Scientist: The target is a Parcubacteria group protein containing a tetrapyrrole biosynthesis glutamyl-tRNA reductase dimerisation domain. Its sequence, possibly a single domain, is: MTQNSDLLKKNILVELGLQDLAHERQLELLNKMSDLIQKRVLLRVIKSLSVAEKEEFDKLLGKENPQEIYRYLIAKVPNIEEITDEEVINFKEEIIEHVKSLNF

The starting binder is a 124-residue nanobody: QVQLVESGGGLVQAGGSLRLSCAASGRTSGIYIMGWFRRAPGKEREFVATISWILGFTFYTDSVKGRFTISRDHAKNTVSLQMNSLRPEDTAVYYCAAGGNMYLSIKEEDYDYWGQGTRVTVSA

Computed backbone of the complex, before any changes:
Amino acid sequence: MTQNSDLLKKNILVELGLQDLAHERQLELLNKMSDLIQKRVLLRVIKSLSVAEKEEFDKLLGKENPQEIYRYLIAKVPNIEEITDEEVINFKEEIIEHVKSLNF
Amino acid sequence: QVQLVESGGGLVQAGGSLRLSCAASGRTSGIYIMGWFRRAPGKEREFVATISWILGFTFYTDSVKGRFTISRDHAKNTVSLQMNSLRPEDTAVYYCAAGGNMYLSIKEEDYDYWGQGTRVTVSA
């Protein structure tokens, strides 16, 4: 597989030339990217929920329990893994393309 | 409780490969990161690799980059470590670890559950 699945496995920090940063900085960047991607996944998932499901989900968000939130999404969004992979790929493509555009 | 069981350790010659596997069972819905640590004879346990369960982001210690690959399989509820181009200094007991922290970490304190370990011996 040479298309989207390869990008899923690519080290984004290497693609951006950031692999020589201190490990603490590399982890910080990966975790910030993770936050951004998770927000994009959440936005797509919320749009697919019914009015009743949005109401349930809003109550779960108020409790601030990530484990309950994720369990709910698995139960209600059967393609959550596909959505997540797509957003990881999209994010990586956007960042890589942005860096290329700055060089051109 | 979460229980972690490693497998795949053994004896291999330098330059060879092994694949470690770690099966998670119990109340696994709260696991967000999984990783591998190792303890060489006479040394302290050290970080090897970690992966985010949901996003699949990975981080490796420098000495294993390009040789080891961590992966997860949601259907089997497992994490694996493919170890290629093994060297004698990779000889250690390898421990699977899991944590409820959503952020990748190299610190043992961020991992709540631990396997009993699997021995890897790399002969010259």
């Amino acid at each position: 597989m040479t298309q989207n699945s390869d990008l899923l496995k690519k080290n984004i920090l290497v693609e951006l030339g950031l692999q020589d940063l201190a490990h603490e900085r590399q982890l910080e960047l990966l975790n910030k990217m993770s936050d951004l991607i998770q927000k994009r996944v959440l936005l797509r998932v919320i749009k697919s929920l019914s009015v009743a499901e949005k109401e349930e989900f809003d109550k779960l968000l108020g409790k601030e329990n990530p484990q309950e939130i994720y369990r709910y999404l698995i139960a209600k969004v059967p393609n959550i893994e596909e959505i997540t992979d797509e957003e990881v790929i999209n994010f990586k493509e956007e960042i890589i393309e942005h860096v290329k555009s700055l060089n051109f | 409780q979460v229980q972690l069981v490693e497998s795949g350790g053994g004896l291999v010659q330098a330059g060879g490969s092994l694949r470690l596997s770690c099966a998670a069972s119990g109340r696994t819905s709260g696991i967000y990161i999984m990783g591998w640590f190792r303890r060489a004879p006479g040394k302290e346990r050290e970080f090897v690799a970690t992966i985010s369960w949901i996003l699949g982001f990975t981080f490796y210690t420098d000495s294993v980059k390009g040789r080891f690959t961590i992966s997860r399989d949601h259907a089997k509820n497992t994490v694996s470590l493919q170890m290629n181009s093994l060297r004698p200094e990779d000889t250690a007991v390898y421990y699977c670890a899991a944590g409820g922290n959503m952020y990748l970490s190299i610190k043992e304190e961020d991992y709540d559950y631990w396997g009993q370990g699997t021995r890897v011996t790399v002969s010259a």

Where do they meet?

Colleague: On a largely helical surface. The binder's CDR2 covers a hydrophobic stretch including the target's Leu27, Leu30, Met33 and Ile37. CDR3 reaches the target's Asn31 and Asp35, and CDR1 lies by its Pro66 and Gln67. Numbering runs sequentially along each chain, without an antibody scheme. All structures and outcomes here are computed, not measured.

Scientist: Each round modifies the best design so far, the parent. With tyrosine in place of Phe57 and glutamine in place of Tyr103, would the nanobody bind better or worse?

Colleague: Far worse, by prediction. In the parent, Phe57 of CDR2 rests on the target's Leu30, Met33, Ile37 and Lys92, while Tyr103 of CDR3 lies against its Asn31 and hydrogen-bonds to its Asp35. The variant cannot be placed reliably. A hydroxyl may be unwelcome in that greasy patch, but either substitution could be responsible.

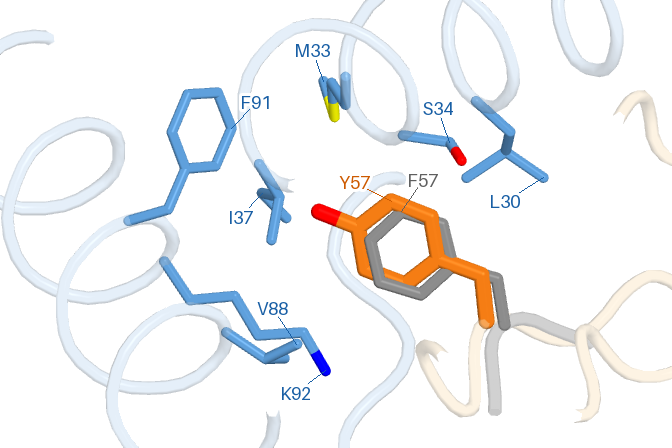
Tyrosine (orange) in place of Phe57 (gray), with target residues including Leu30, Met33 and Ile37 in blue. In every panel, a dashed line is a polar contact in that particular model; the discussion ignores those that don't recur across predictions.

Scientist: What's the binding verdict on glutamine in place of Tyr32?

Colleague: Indifferent: no real predicted change, so the parent stays. This CDR1 tyrosine hydrogen-bonds to the target's backbone at Pro66 and Gln67, whereas glutamine finds no lasting partner. The binder's Met102 also moves from the target's Pro66 to its Gln38. Those hydrogen bonds apparently add little overall.

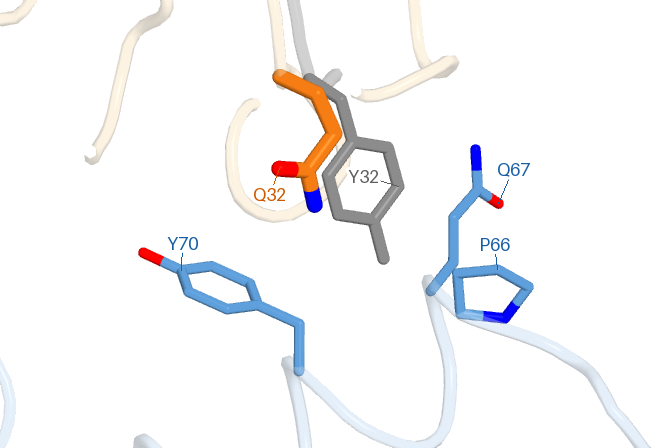
Glutamine in place of Tyr32, beside the target's Pro66, Gln67 and Tyr70.

Scientist: Is leucine in place of Ile106 an improvement?

Colleague: No; predicted binding is neither better nor worse. Both isomers lean on the target's Leu27 from CDR3, probably supplying similar hydrophobic surface.

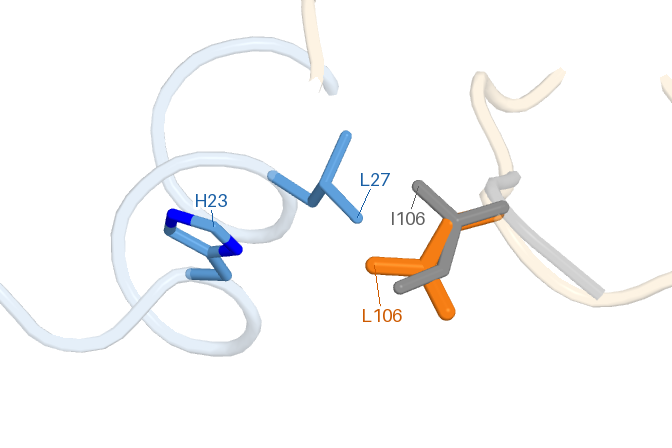
Leucine in place of Ile106, with the target's His23 and Leu27.

Scientist: Would serine in place of Gly30 bind better or worse than the parent?

Colleague: Neither; it is predicted to be about the same. The CDR1 glycine only grazes the target's Gln67, and serine makes no persistent contact with its added hydroxyl.

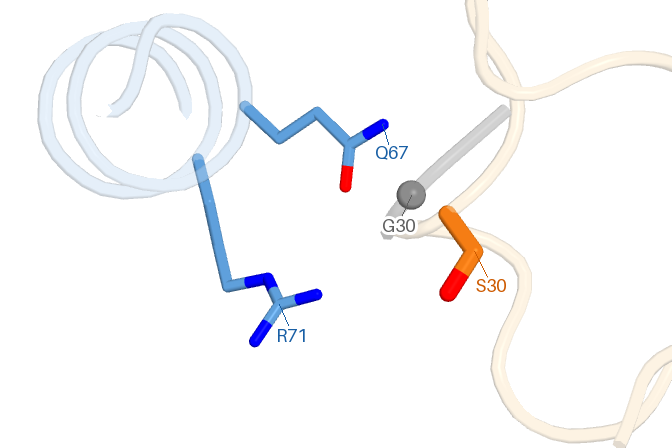
Serine in place of Gly30, with the target's Gln67 and Arg71.

Scientist: What's the verdict on phenylalanine in place of Tyr32?

Colleague: Favorable: stronger predicted binding, making this the parent. Without its hydroxyl, the ring gives up the backbone hydrogen bonds but lies against the target's Tyr70 as well as Gln67. The binder's Met102 also picks up that glutamine. Aromatic packing seems worth more here than the polar contacts it replaces.

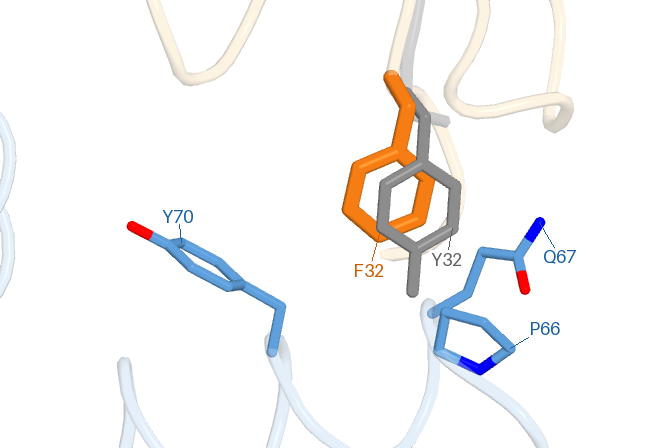
Phenylalanine in place of Tyr32, beside the target's Pro66, Gln67 and Tyr70.

Scientist: Does tyrosine in place of Phe32, with phenylalanine in place of Tyr103, improve binding?

Colleague: No, it is a predicted regression, and the binder sits differently. Residue 32 leaves the target's Gln67 and Tyr70 for its Glu64 and Pro66. Residue 103, unable to hydrogen-bond to the target's Asp35, moves to its Gln38, Lys39 and Leu42. Since the pair undoes an earlier gain, the missing hydroxyl at 103 cannot be singled out.

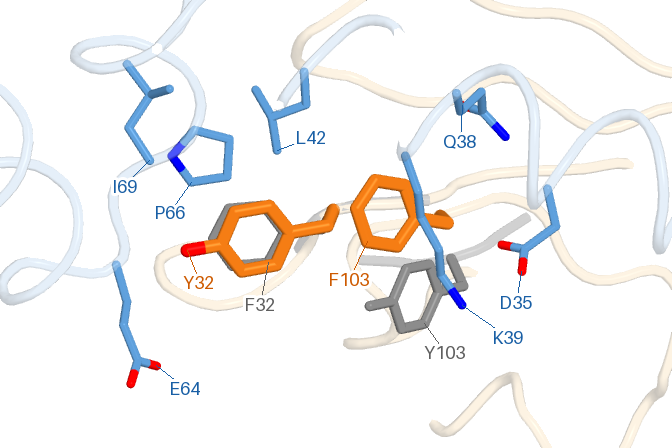
Tyrosine in place of Phe32 and phenylalanine in place of Tyr103, with the old binder laid onto the new pose near the target's Gln38, Lys39, Leu42, Glu64 and Pro66.

Scientist: Is aspartate in place of Ser29 better or worse?

Colleague: Far worse than the parent, computationally. The CDR1 serine brushes the target's Arg71, while aspartate brushes its Asn65. The binder shifts, and its Phe32 loses the target's Tyr70. The cost may come from that displacement, with little gained in return.

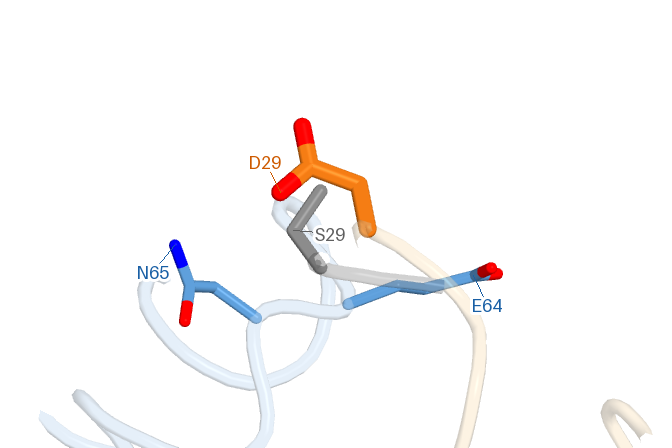
Aspartate in place of Ser29, with the old binder laid onto the new pose near the target's Glu64 and Asn65.

Scientist: What's the verdict on tryptophan in place of Phe57 plus histidine in place of Phe59?

Colleague: Unfavorable: weaker predicted binding. Tryptophan keeps most contacts but loses the target's Ile12, which Phe57 reaches in this parent. Histidine, also in CDR2, retains the target's His23, Gln26 and Leu27 and adds a hydrogen bond to His23, against which the binder's Asp62 now packs too. Extra bulk at 57 or polarity at 59 could outweigh those additions.

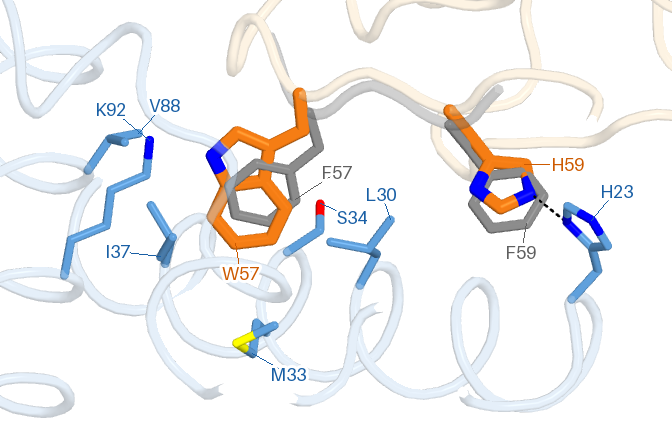
Tryptophan in place of Phe57 and histidine in place of Phe59, with the target's His23, Leu30, Met33 and Ile37.

Scientist: Does asparagine in place of Leu55 represent an improvement?

Colleague: Yes, a predicted improvement, and it carries forward. The CDR2 leucine sits against the target's Ser34, Ile37 and Val88. Asparagine instead hydrogen-bonds to that serine, and the binder's framework Arg72 gains a salt bridge to the target's Asp85. A small amide plausibly suits this polar spot beside the hydrophobic patch, though the bridge may contribute too.

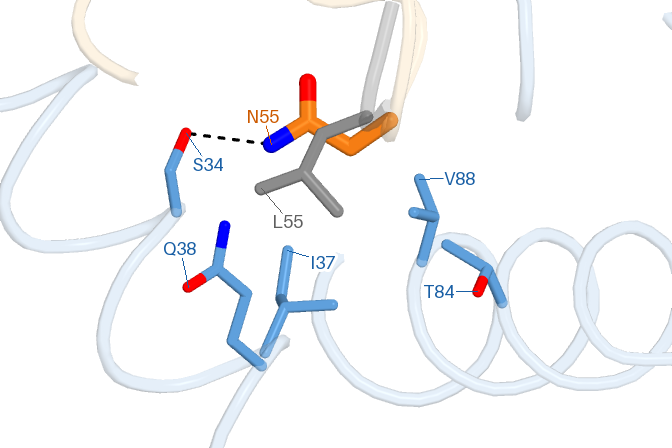
Asparagine in place of Leu55, with the target's Ser34, Ile37 and Val88.

Scientist: Would arginine in place of Phe59 bind better or worse?

Colleague: Far worse, the prediction says. Phenylalanine spans the target's His23, Gln26, Leu27 and Leu30; with arginine, no dependable arrangement emerges. A flexible, charged side chain is probably a poor cover for those leucines.

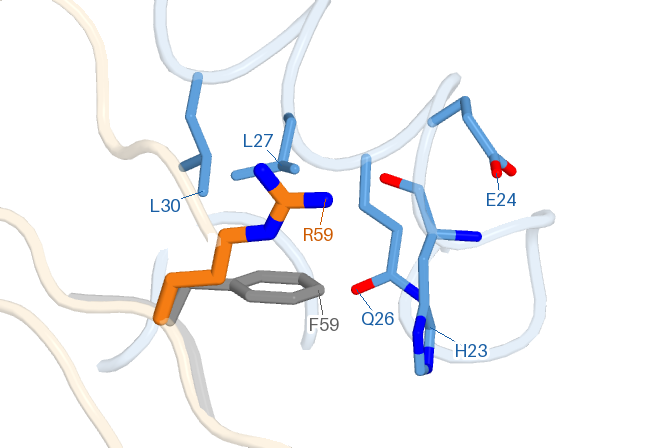
Arginine in place of Phe59, with the variant laid onto the earlier pose near the target's His23, Gln26, Leu27 and Leu30.

Scientist: And the verdict on leucine in place of Ile54?

Colleague: Indifferent: no real change in expected binding. Either side chain meets the target's Tyr70 from CDR2, so the branching seems unimportant.

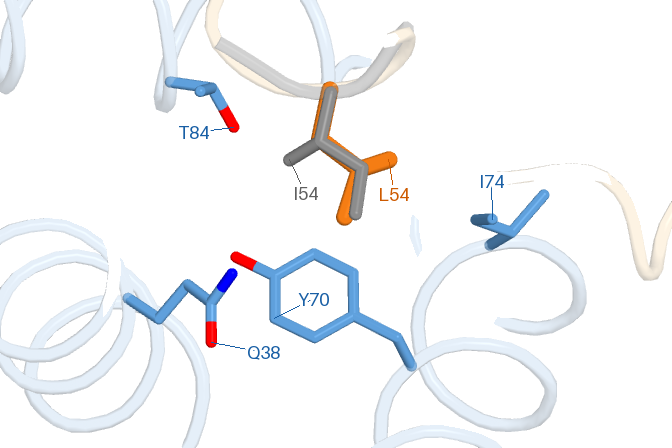
Leucine in place of Ile54, with the target's Gln38, Tyr70 and Ile74.

Scientist: Is valine in place of Ile54, with tryptophan in place of Tyr103, an improvement?

Colleague: No; modelled binding stays about level. Valine still reaches the target's Tyr70. Tryptophan keeps the target's Asn31 but loses its Asp35, suggesting that this hydrogen bond is dispensable, unless the substitutions offset each other.

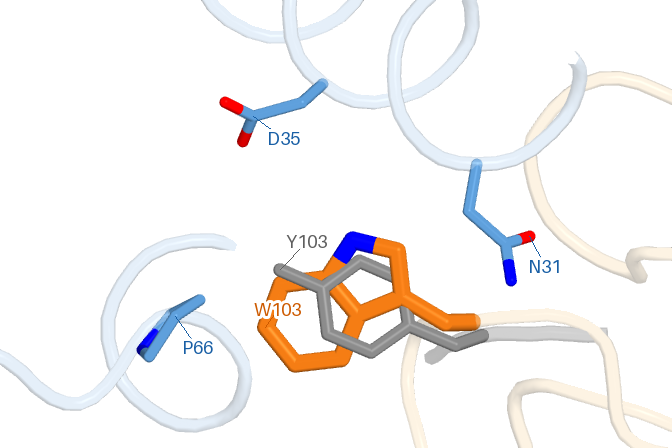
Tryptophan in place of Tyr103, with the target's Asn31, Asp35 and Pro66.

Scientist: Would aspartate in place of Gly30 do better or worse?

Colleague: Neither; the prediction is about the same. Glycine's glancing contact with the target's Arg71 becomes a salt bridge. The cost of taking water away from both charges may cancel the attraction.

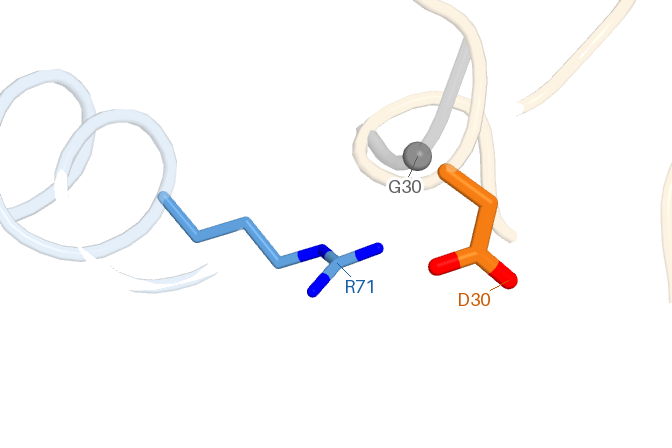
Aspartate in place of Gly30, with the target's Arg71.

Scientist: What's the verdict on glycine in place of Asn55?

Colleague: Unfavorable: much weaker predicted binding. The hydrogen bond to the target's Ser34 disappears, and glycine merely skims its Thr84 and Val88. The binder's Phe57 and Met102 gain contacts, but its Tyr103 stops packing against the target's Asp35. Offering neither leucine's bulk nor asparagine's amide, glycine may leave a gap and loosen the loop.

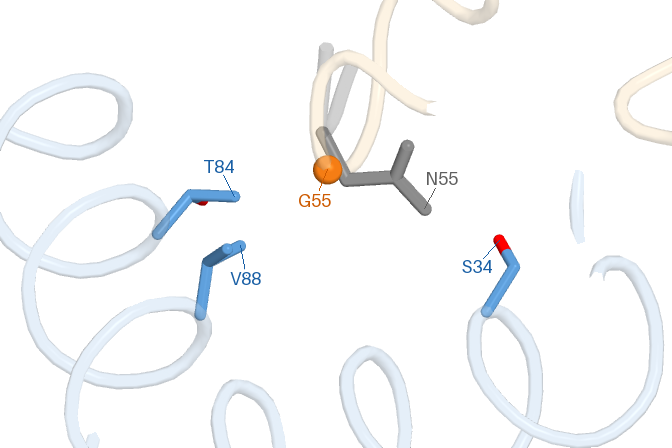
Glycine in place of Asn55, with the target's Ser34, Thr84 and Val88.

Scientist: Does serine in place of Gly100, with arginine in place of Met102, improve binding?

Colleague: Yes, a computed improvement, and this CDR3 pair joins the parent. Residue 100 loses a backbone hydrogen bond to the target's Gln67. Arginine also leaves that glutamine, but keeps the target's Pro66 and forms a salt bridge with its Asp35. The binder's Phe32 now reaches that proline too. Charge pairing is a plausible explanation, although neither substitution is tested alone.

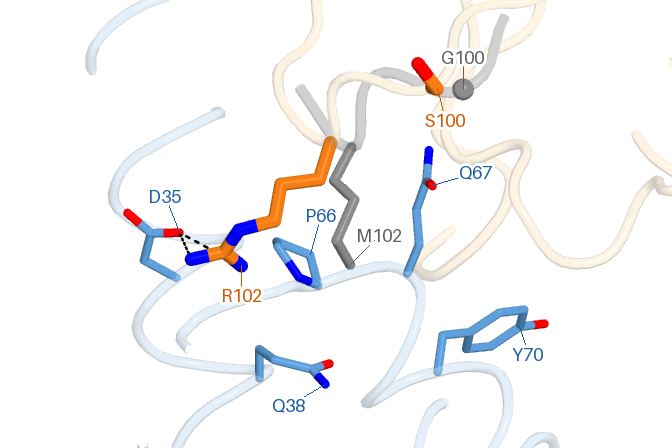
Arginine in place of Met102 and serine in place of Gly100, with the target's Asp35, Pro66 and Gln67.

Scientist: Would tryptophan in place of Phe57, by itself, bind better or worse?

Colleague: Worse than the parent, by prediction. It retains the target's Leu30, Met33 and Ile37 and adds its Ile12, Val88 and Lys92. The contacts don't explain the decline; perhaps the larger ring fits with some strain.

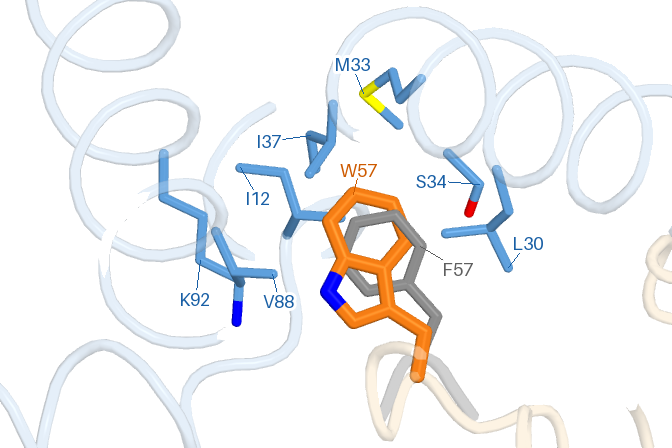
Tryptophan in place of Phe57, with the target's Ile12, Leu30, Met33, Ile37, Val88 and Lys92.

Scientist: What's the verdict on glutamine in place of Arg27?

Colleague: Indifferent: predicted binding hardly moves. This CDR1 arginine lies near the target's similarly charged Arg71, while glutamine has no consistent contact. Any repulsion relieved is presumably weak.

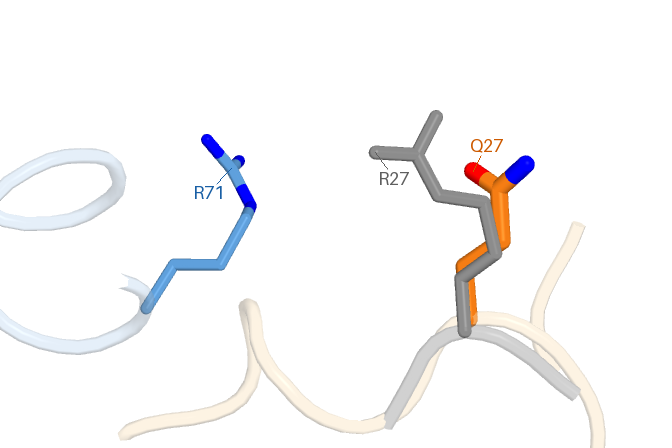
Glutamine in place of Arg27, with the target's Arg71.

Scientist: In this parent, is leucine in place of Ile54 an improvement?

Colleague: No; once again it is predicted to be neither better nor worse. Both residues rest on the target's Tyr70, and isoleucine stays.

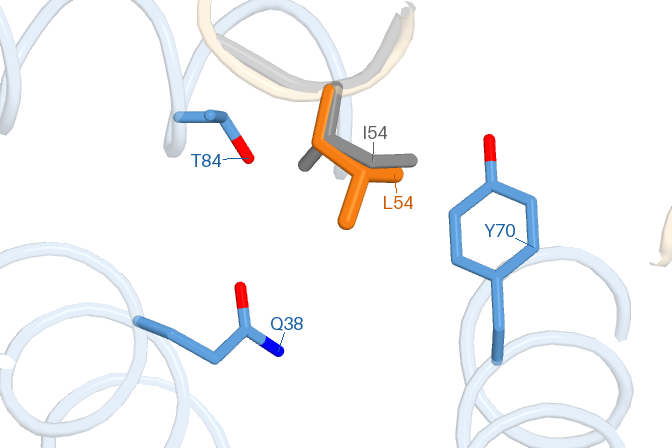
Leucine in place of Ile54, with the target's Gln38, Tyr70 and Thr84.

Scientist: Would valine in place of Leu104, with methionine in place of Ile106, bind better or worse?

Colleague: Neither; expected binding is about the same. In CDR3, the shorter valine loses the target's Leu30 but preserves the backbone hydrogen bond to its Asn31. Methionine keeps the target's Leu27 and adds its His23. These changes may be minor or may balance out.

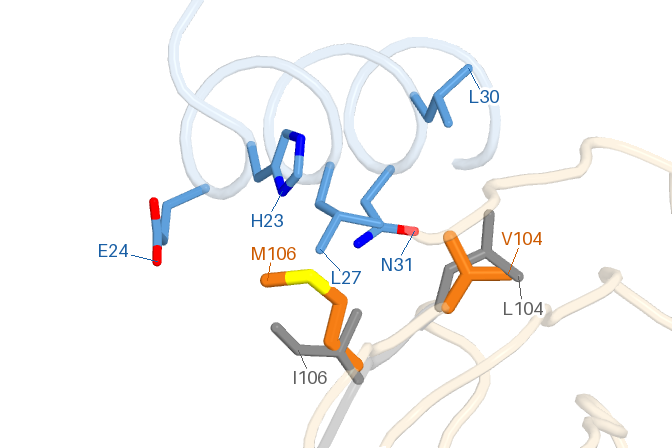
Valine in place of Leu104 and methionine in place of Ile106, with the target's His23, Leu27, Leu30 and Asn31.

Scientist: Which design comes out best overall?

Colleague: The one carrying Phe32, Asn55, Ser100 and Arg102. It is predicted to bind far better than the starting nanobody, with a confidently modelled interface. Its sequence is: QVQLVESGGGLVQAGGSLRLSCAASGRTSGIFIMGWFRRAPGKEREFVATISWINGFTFYTDSVKGRFTISRDHAKNTVSLQMNSLRPEDTAVYYCAAGSNRYLSIKEEDYDYWGQGTRVTVSA

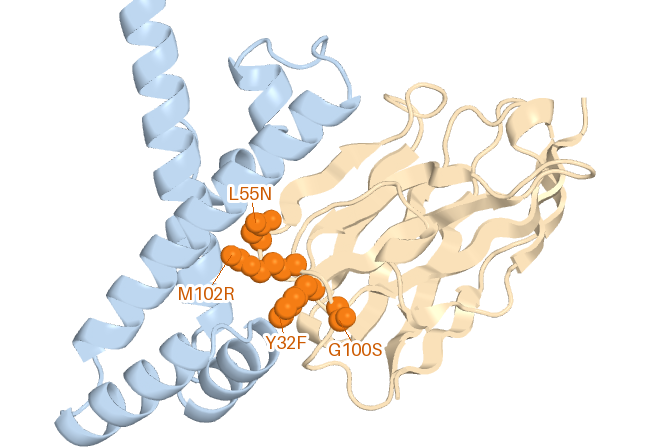
The final complex, with the target pale blue, the binder pale orange and side chains that differ from the start as orange spheres.

Scientist: So what does this target want from a binder?

Colleague: The predictions favor phenylalanines at binder positions 57 and 59, covering the target's hydrophobic stretch from Leu27 to Ile37, and another at 32 against its Pro66, Gln67 and Tyr70. Around those rings, they favor matched polar groups: asparagine at 55 for the target's Ser34, and arginine at 102, introduced together with serine at 100, for its Asp35. The binder's framework joins in, with Asp62, Arg72 and His74 meeting the target's His23, Asp85 and Glu81, respectively.

There appears to be latitude among aliphatic residues at binder positions 54, 104 and 106, and for tyrosine or tryptophan at 103. The predictions argue against tryptophan at 57, arginine at 59, glycine at 55 and aspartate at 29, and against making 57 and 103 more polar together. Added contacts alone are a poor guide: neither a larger ring at 57 nor a salt bridge to the target's Arg71 improves predicted binding.